The target was FabZ, the 3-hydroxyacyl-[acyl-carrier-protein] dehydratase of Wolbachia pipientis wMel.

Target sequence: MQFNISDIIKTLPHSYPFLLVDRVIECDPGKSIKAIKNVTFNEPFFIGHFPGHPIMPGVLIIESLAQASAICVLGKETIENKVVYLRSIENAKFRKLVTPGDTLILQANIQSVCLGVYKFRCIASVSEEKVAEATISAVLQNK

Starting antibody Fv, numbered sequentially along each chain: VH: QITLKESGPTLVKPTQTLTLTCTFSGFSLSTSTYNLSWIRQPPGKALEWLASILADGIKRYNPSLKSRLTVTKDTSKNQVVLTMTNMDPVDTATYYCAREFVDDIDYWGQGTLVTVSS VL: DIQMTQSPSSLSTSVGDRVTITCRASQDIDDYLAWYQQKPGKAPKLLIYDADTLESGVASRFSGSGSGTDFTFTISSLQPEDVATYFCQQYYKRPYTFGQGTKLEIK

Structure prediction before any mutation:
Amino acid sequence: MQFNISDIIKTLPHSYPFLLVDRVIECDPGKSIKAIKNVTFNEPFFIGHFPGHPIMPGVLIIESLAQASAICVLGKETIENKVVYLRSIENAKFRKLVTPGDTLILQANIQSVCLGVYKFRCIASVSEEKVAEATISAVLQNK
Amino acid sequence: QITLKESGPTLVKPTQTLTLTCTFSGFSLSTSTYNLSWIRQPPGKALEWLASILADGIKRYNPSLKSRLTVTKDTSKNQVVLTMTNMDPVDTATYYCAREFVDDIDYWGQGTLVTVSS
Amino acid sequence: DIQMTQSPSSLSTSVGDRVTITCRASQDIDDYLAWYQQKPGKAPKLLIYDADTLESGVASRFSGSGSGTDFTFTISSLQPEDVATYFCQQYYKRPYTFGQGTKLEIK
């Protein structure tokens, strides 16, 4: 299952400048996802992080992984009365800097589902090298 | 539930070609999310990685064995196949298939013992 | 190739004891190290990845530590069901390589 940007906009409540997933290459709903975030020089967060020295904030790499995980939970169908909340981020590691021109490959693999809590092992990569990873838990709830 | 199962001959004569099939369920290689690898363990010795086939179809081989190994996949059958040529008694081992998430192994098959003797 | 040297090769101890197994890499592998448990006649099972991160569903008595070249796997209080062979694996670069294993038994 693949998502273009129009599909992603319909799936997530996020919008510019906090929508941080550009394309889904493959998704097995509730189980796994592989997605892309292109990191361009025009990203708003480079204004402040850091002046003259553009580096993508590590917390926004984690946010990109969380958004990919949320797409995996929600699937392609519009979920008008559902919302996905971030519950926890565990074992976060930041391995390499991400700079303008990089393409993030965002991968998440389901670890457990219990009482509406989805736990994903998440890895972000650039050019086949890991740049960040974390275990992310999210909760699917009715609005 | 994720499962991997190795199948193929348990006895092979020296110089013959070994063909092993890994059949898996609970996930799909067509998703381009997971890699599959072949690993063997000779009796009483350390595990040895043989080959991986990546989700995008790229193949990686242990350099010491590369000339003897071929790995292929059939995503419609949920199968990965290992071929190893010119078998020798030192190749006697338990052969495993395994699933990689990016780079580490999260699930293993049960393994199949292959004995190479005349 | 990166050599993984595991110690001890076997260990016999009592239920409730603390168990420590070590793994040494021939070069810096950061924390790209996994620990596996293999019970007789069964598939290996992932316990720990990234040197110190417990796999989901794995009992909390298992732990790992280390980075660079020296790594430690610990069972805080040995249980009867922990009788198995334990081995480490590096996934820093291909070819991925394994420790020779530690056979754990109960006295």

Every structure and every verdict on binding here came from a prediction, not a measurement.

## Round 1: Heavy 104, light 92

Heavy D104T and light Y92K together were predicted to bind more tightly than the starting design, and became the baseline. In CDR-H3, the aspartate had formed a salt bridge with target R121, and the neutral threonine held the same arginine through a hydrogen bond. Light position 92, in CDR-L3, made no lasting contact either way, while light D30 lost its salt bridge to target R95. These contacts did not explain the gain or reveal which mutation earned it.

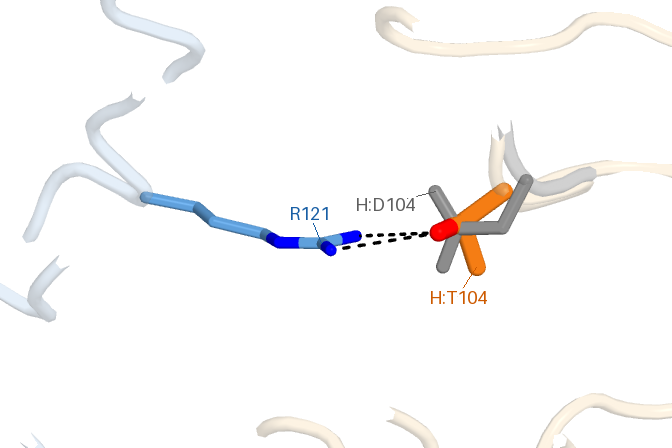
Heavy D104T beside target R121, with the old side chain in gray, the new one in orange and the target in blue. Here and below, any dashes link polar atoms that lie close in one sampled model; only those that persist from model to model count as bonds in the text.

## Round 2: Heavy 100

With heavy E100Q, computed binding stayed about level, so the baseline stood. The mutation removed a negative charge from CDR-H3 while keeping nearly the same shape, and neither side chain steadily engaged FabZ.

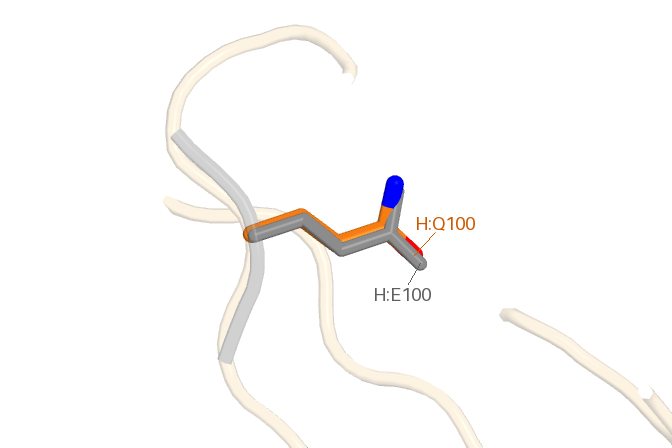
Heavy E100Q, with no target residue near enough to draw.

## Round 3: Heavy 33, 59 and 100

Heavy T33I, K59N and E100Q came out slightly ahead in the prediction, and all three were kept. In CDR-H1, threonine had rested against target S32, whereas the larger, nonpolar isoleucine lay along target strand residues S32, I33 and K34. That wider footprint was a plausible source of the gain, since the other two positions had no stable contacts, but heavy T33I was never tested alone.

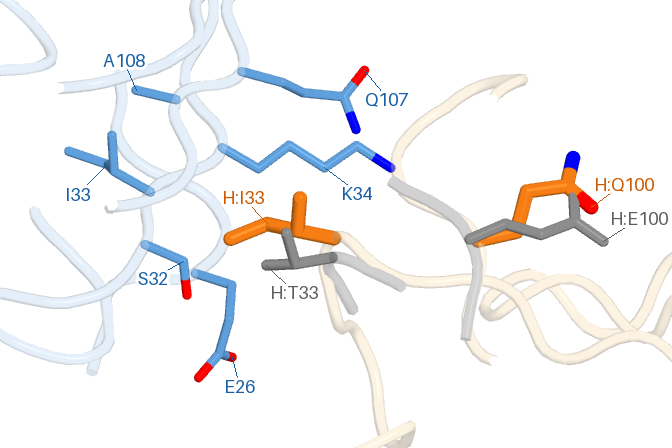
Heavy T33I and E100Q with target E26, S32, I33 and K34.

## Round 4: Heavy 56

Heavy D56S ranked about the same as the baseline and was not adopted. This CDR-H2 aspartate had only grazed target K34, so probably little was at stake when the serine let that contact go.

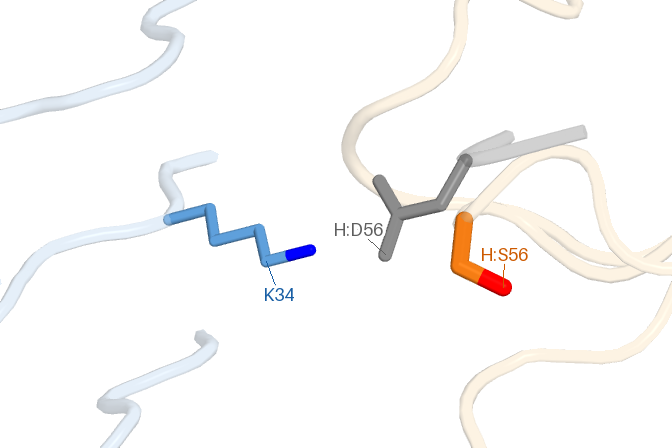
Heavy D56S near target K34.

## Round 5: Heavy 101 and 102, light 49

Computed binding went down with heavy F101Y, heavy V102E and light Y49W. Heavy F101, in CDR-H3, had nestled against target Q107, A108, N109, R121 and I123. Tyrosine added hydrogen bonds to the target backbone but packed against only the last three. The glutamate next to it kept valine's contact with target I123 and hydrogen-bonded to target Q107, while the framework tryptophan leaned on target R121 as its predecessor had.

Elsewhere, heavy D103 lost its salt bridge to target K130, and heavy D106 its hydrogen bond to target N109. The bulkier side chains may have unsettled the loop.

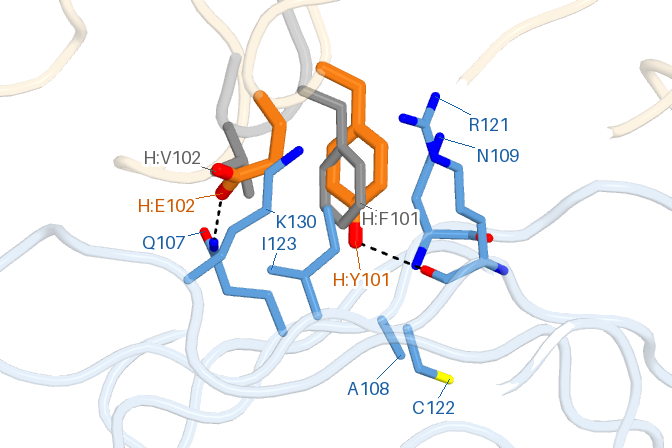
Heavy F101Y and V102E among target Q107, N109, R121 and I123.

## Round 6: Heavy 101, light 93

The pairing of heavy F101D with light K93R ranked far worse than the baseline. Aspartate made a salt bridge to target R121 and a hydrogen bond to target N109, but surrendered the ring's packing against target Q107, A108 and I123. Light position 93 had no regular partner before or after, which suggested that the missing ring was the main cost.

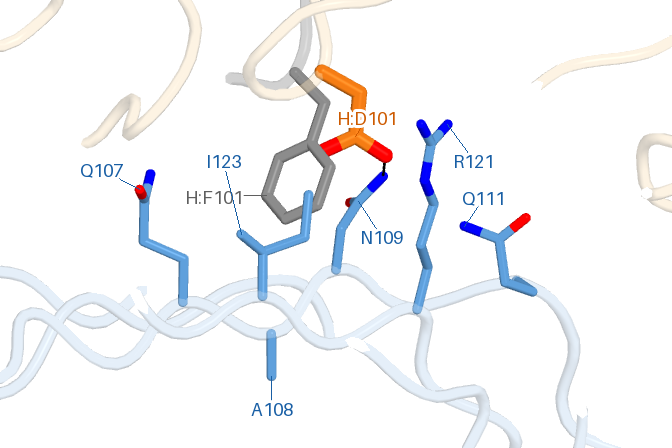
Heavy F101D with target Q107, A108, N109, R121 and I123.

## Round 7: Light 91

Light Y91D was predicted to bind more tightly and joined the baseline. The CDR-L3 tyrosine had just brushed target K130, and the aspartate made no steady contact at all. Heavy D103 and light D50 both lost salt bridges to that lysine. An acid might suit this positively charged neighborhood at longer range, but the direct contacts did not account for the improvement.

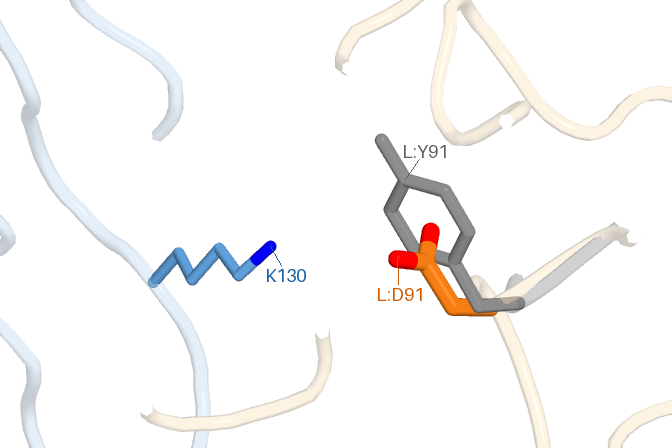
Light Y91D near target K130.

## Round 8: Heavy 99 and 104, light 94

Heavy R99N, heavy T104D and light R94Y came out far behind in the prediction. The heavy and light arginines had made glancing contact with target N109 and E128, respectively, and the threonine had hydrogen-bonded to target R121. All three mutations made the antibody more negative, but the variant could not be placed reliably on FabZ, leaving no trustworthy new contacts to interpret.

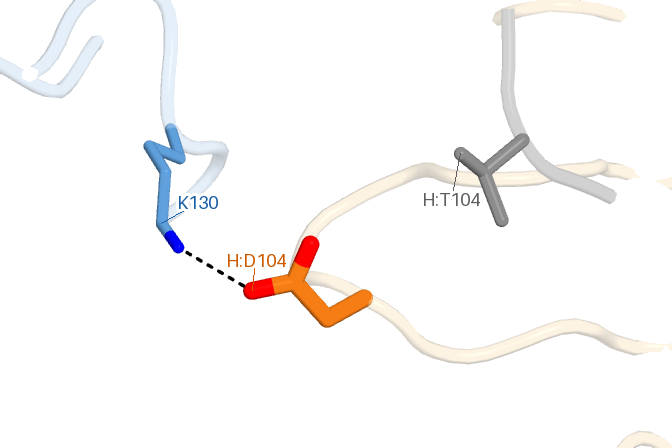
Heavy T104D near target K130, with the old binder overlaid on the new pose.

## Round 9: Heavy 104

On its own, heavy T104E was predicted to bind more weakly. Threonine's hydrogen bond to target R121 gave way to salt bridges with target R121 and K130, but the glutamate also sat close to the negative target E133. Heavy D106 lost its bond to target N109, and heavy I33 slipped off target K34. Repulsion and a shifted fit may have outweighed the new charge pairs.

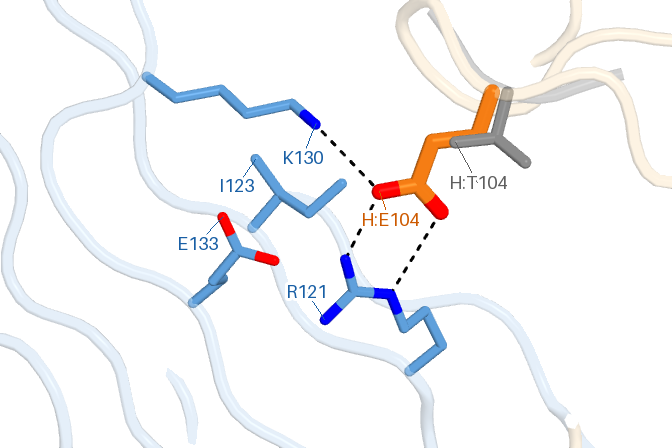
Heavy T104E among target R121, I123, K130 and E133.

## Round 10: Heavy 33 and 60

Computed binding went down sharply with heavy I33G and R60K. Isoleucine had covered target E26, S32, I33 and K34, while glycine offered only a backbone hydrogen bond to target E26. In CDR-H2, the shorter lysine kept arginine's charge but not its salt bridge to target E128. Either loss could have mattered.

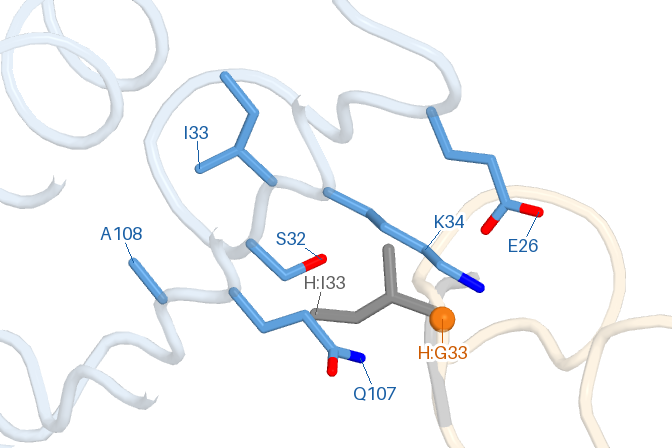
Heavy I33G with target E26, S32, I33 and K34.

## Round 11: Heavy 60 and 102, light 32

A variant carrying heavy R60Y, heavy V102S and light Y32F ranked worse. The serine preserved valine's contact with target I123 and added hydrogen bonds to target K130. In CDR-L1, phenylalanine lay against target R95 and K130 just as tyrosine had. The clearest loss was again the salt bridge from heavy R60 to target E128, though its share of the decline was not isolated.

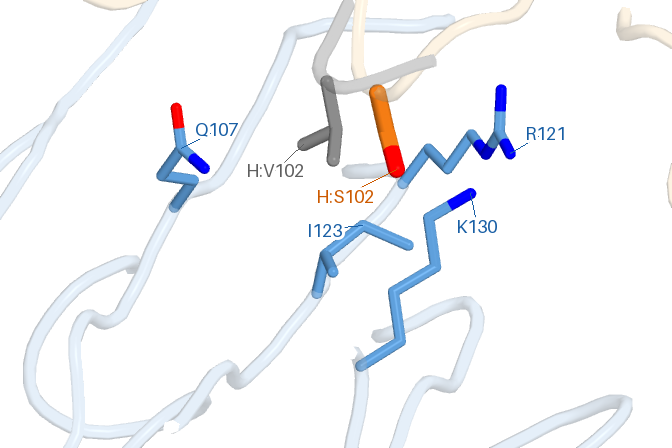
Heavy V102S with target Q107, R121, I123 and K130.

## Round 12: Heavy 101

Heavy F101D, this time alone, was predicted to bind much more weakly. In place of the ring's broad packing, aspartate merely skimmed target N109, R121 and I123. Heavy I33 also came away from target S32, I33 and K34, which suggested that the phenylalanine helped seat CDR-H1 as well as its own loop.

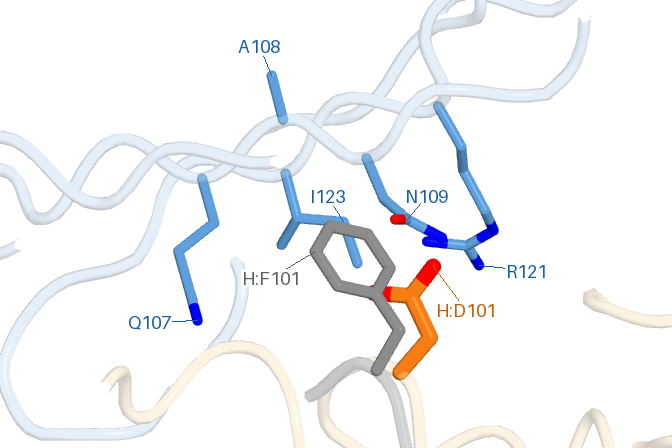
Heavy F101D facing target Q107, A108, N109, R121 and I123.

## Round 13: Heavy 30, 31 and 104

The prediction put heavy S30K, T31E and T104W far behind the baseline. Both original CDR-H1 residues had lightly touched target E26. The lysine found no lasting partner, and the glutamate, despite bonding to the backbone of target M1, pressed a like charge against target E26.

Tryptophan traded threonine's hydrogen bond for packing against target R121 and I123, while heavy Y34 and D106 both lost hold of target N109. Repulsion and excess bulk were both plausible causes.

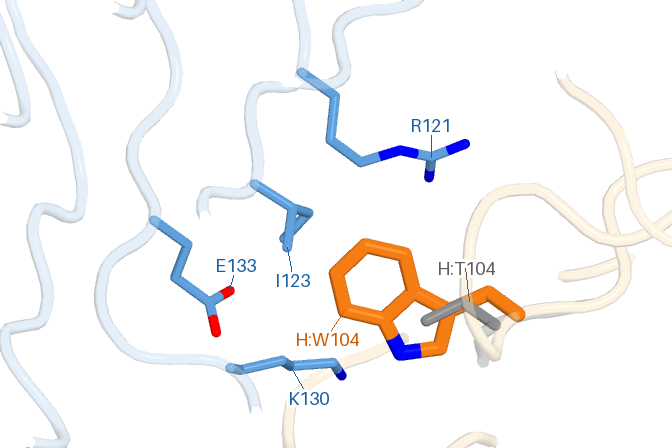
Heavy T104W among target R121, I123, K130 and E133.

## Round 14: Heavy 34 and 104

Heavy Y34L with heavy T104D lowered computed binding. Leucine still touched target N109, but lacked the CDR-H1 tyrosine's hydrogen bond to it and its reach to target S32. The aspartate formed salt bridges with target R121 and K130, yet heavy D106 lost its bond to target N109. As in round 9, extra charge pairs were not enough.

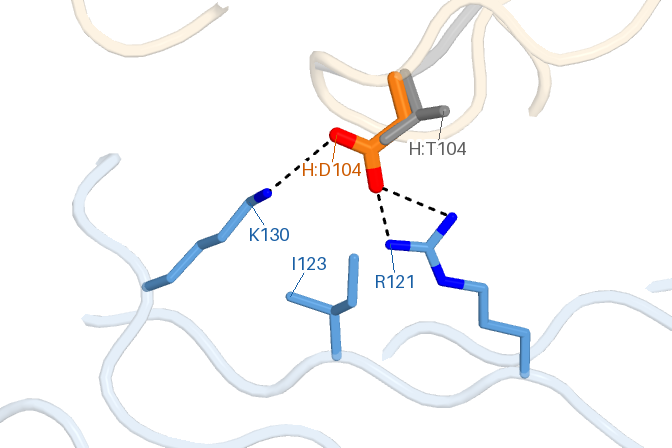
Heavy T104D with target R121, I123 and K130.

## Round 15: Light 32 and 52

Light Y32F and D52T together ranked worse. The ring again stayed against target R95 and K130, but in CDR-L2 the aspartate's salt bridge to target K93 dwindled to a faint touch from threonine. That loss was a likely contributor, although heavy D106 also let go of target N109.

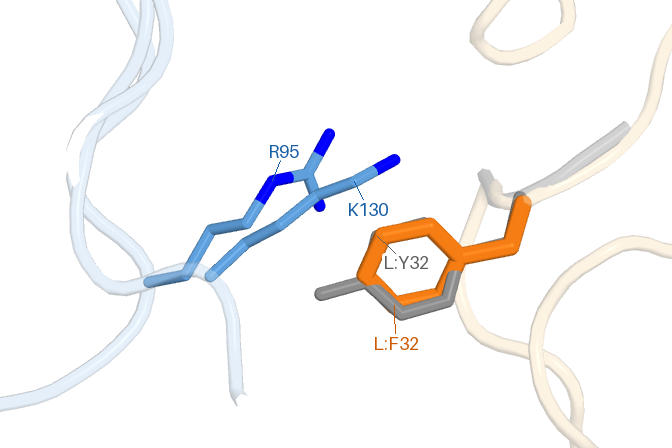
Light Y32F beside target R95 and K130.

## Round 16: Heavy 33 and 34, light 55

With heavy I33A, heavy Y34S and light E55Q, the antibody was predicted to bind far more weakly. Alanine made a backbone hydrogen bond to target S32, and serine kept a hydrogen bond to target N109, but the packing supplied by the two larger side chains vanished. Light position 55 only skirted target Q111 in either form, so the shrunken CDR-H1 surface seemed the likelier cause.

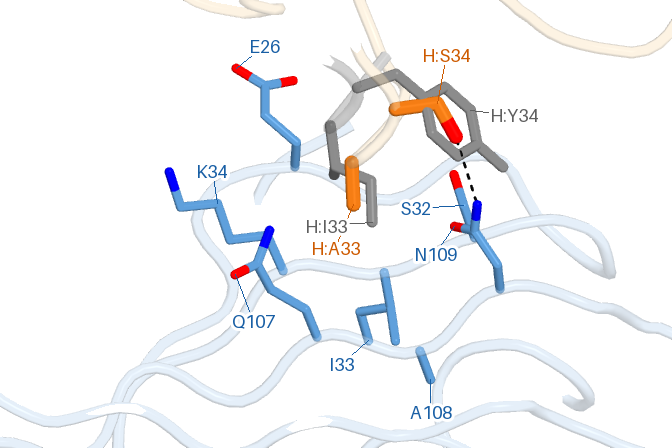
Heavy I33A and Y34S with target E26, S32, I33, K34 and N109.

## Round 17: Heavy 34, 101 and 103

Heavy Y34L, F101Y and D103S came out behind in the prediction. The new tyrosine kept most of phenylalanine's packing and hydrogen-bonded to the target backbone, and the serine turned a marginal contact with target K130 into a hydrogen bond. However, leucine scarcely reached target N109, which lost its bonds from both heavy Y34 and heavy D106. The new polar contacts apparently did not compensate.

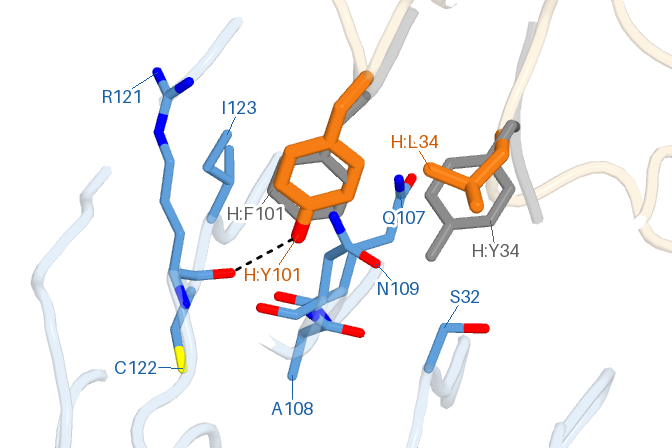
Heavy F101Y and Y34L with target S32, Q107, A108, N109, R121 and I123.

## Round 18: Heavy 103, light 31

Computed binding fell steeply with heavy D103Q and light D31E. In CDR-L1, aspartate had bridged both target K93 and R95, while the longer glutamate paired only with the arginine. Heavy position 103 stayed in marginal contact, but light Y32 came off target R95 and heavy D106 lost its bond to target N109. Side-chain length may have mattered as much as charge at light position 31, though neither mutation was tried alone.

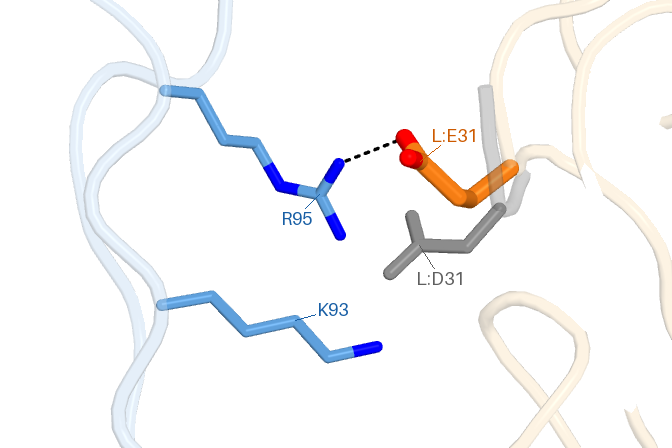
Light D31E beside target K93 and R95.

## Round 19: Heavy 101, light 32

Heavy F101Y plus light Y32F ranked worse than the baseline. The light-chain ring retained its packing, and the heavy-chain tyrosine again found hydrogen bonds to the target backbone. It no longer packed against target A108, however, and heavy I33 and D106 lost their contacts with target K34 and N109, respectively. Making room for the hydroxyl may have nudged the surrounding loops.

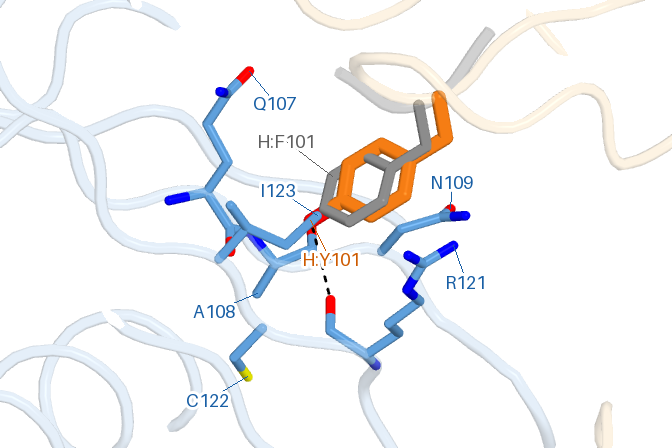
Heavy F101Y among target Q107, A108, N109, R121 and I123.

## The resulting design

The best design was the baseline set in round 7, which ranked far better than the start and had a confidently predicted interface. It carried heavy T33I, K59N, E100Q and D104T, along with light Y91D and Y92K.

Final sequence: VH: QITLKESGPTLVKPTQTLTLTCTFSGFSLSTSIYNLSWIRQPPGKALEWLASILADGINRYNPSLKSRLTVTKDTSKNQVVLTMTNMDPVDTATYYCARQFVDTIDYWGQGTLVTVSS VL: DIQMTQSPSSLSTSVGDRVTITCRASQDIDDYLAWYQQKPGKAPKLLIYDADTLESGVASRFSGSGSGTDFTFTISSLQPEDVATYFCQQDKKRPYTFGQGTKLEIK

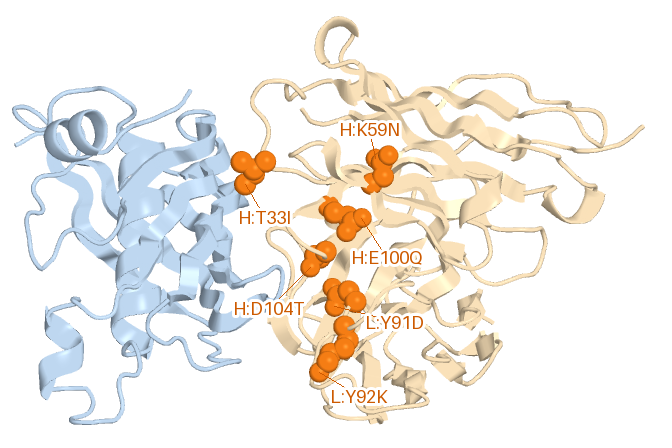
The final complex, with the target in pale blue, the binder in pale orange and the side chains that differ from the start as orange spheres.

## What FabZ asked of a binder

The predictions favored broad packing across the target's strands. Heavy F101 supplied a nonpolar ring against target Q107, A108, N109, R121 and I123. Aspartate there was very costly, and every combination containing tyrosine there fell behind. Nearby, the preferred designs had a sizable hydrophobic side chain in heavy I33 and a ring that could also hydrogen-bond in heavy Y34, with heavy V102 resting on target I123. The bond from heavy D106 to target N109 disappeared in most losing variants, making it a useful sign of the favored fit, though not a proven cause.

Around that center, the predictions favored well-placed charges: heavy R60 opposite target E128, and light D31, D50 and D52 facing the basic patch of target K93 and R95. Light Y32 and Y49 added aromatic packing against the target's long basic side chains. Small, neutral threonine was the preferred choice at heavy position 104, and aspartate outranked tyrosine at light position 91 without any steady contact.

The changes to avoid, by these predictions, were shrinking the main packing residues and putting an acid or a bulky ring at heavy position 104. Even charge-preserving swaps at established salt bridges appeared only in losing combinations, and new polar contacts repeatedly failed to raise computed binding when the existing fit was disturbed.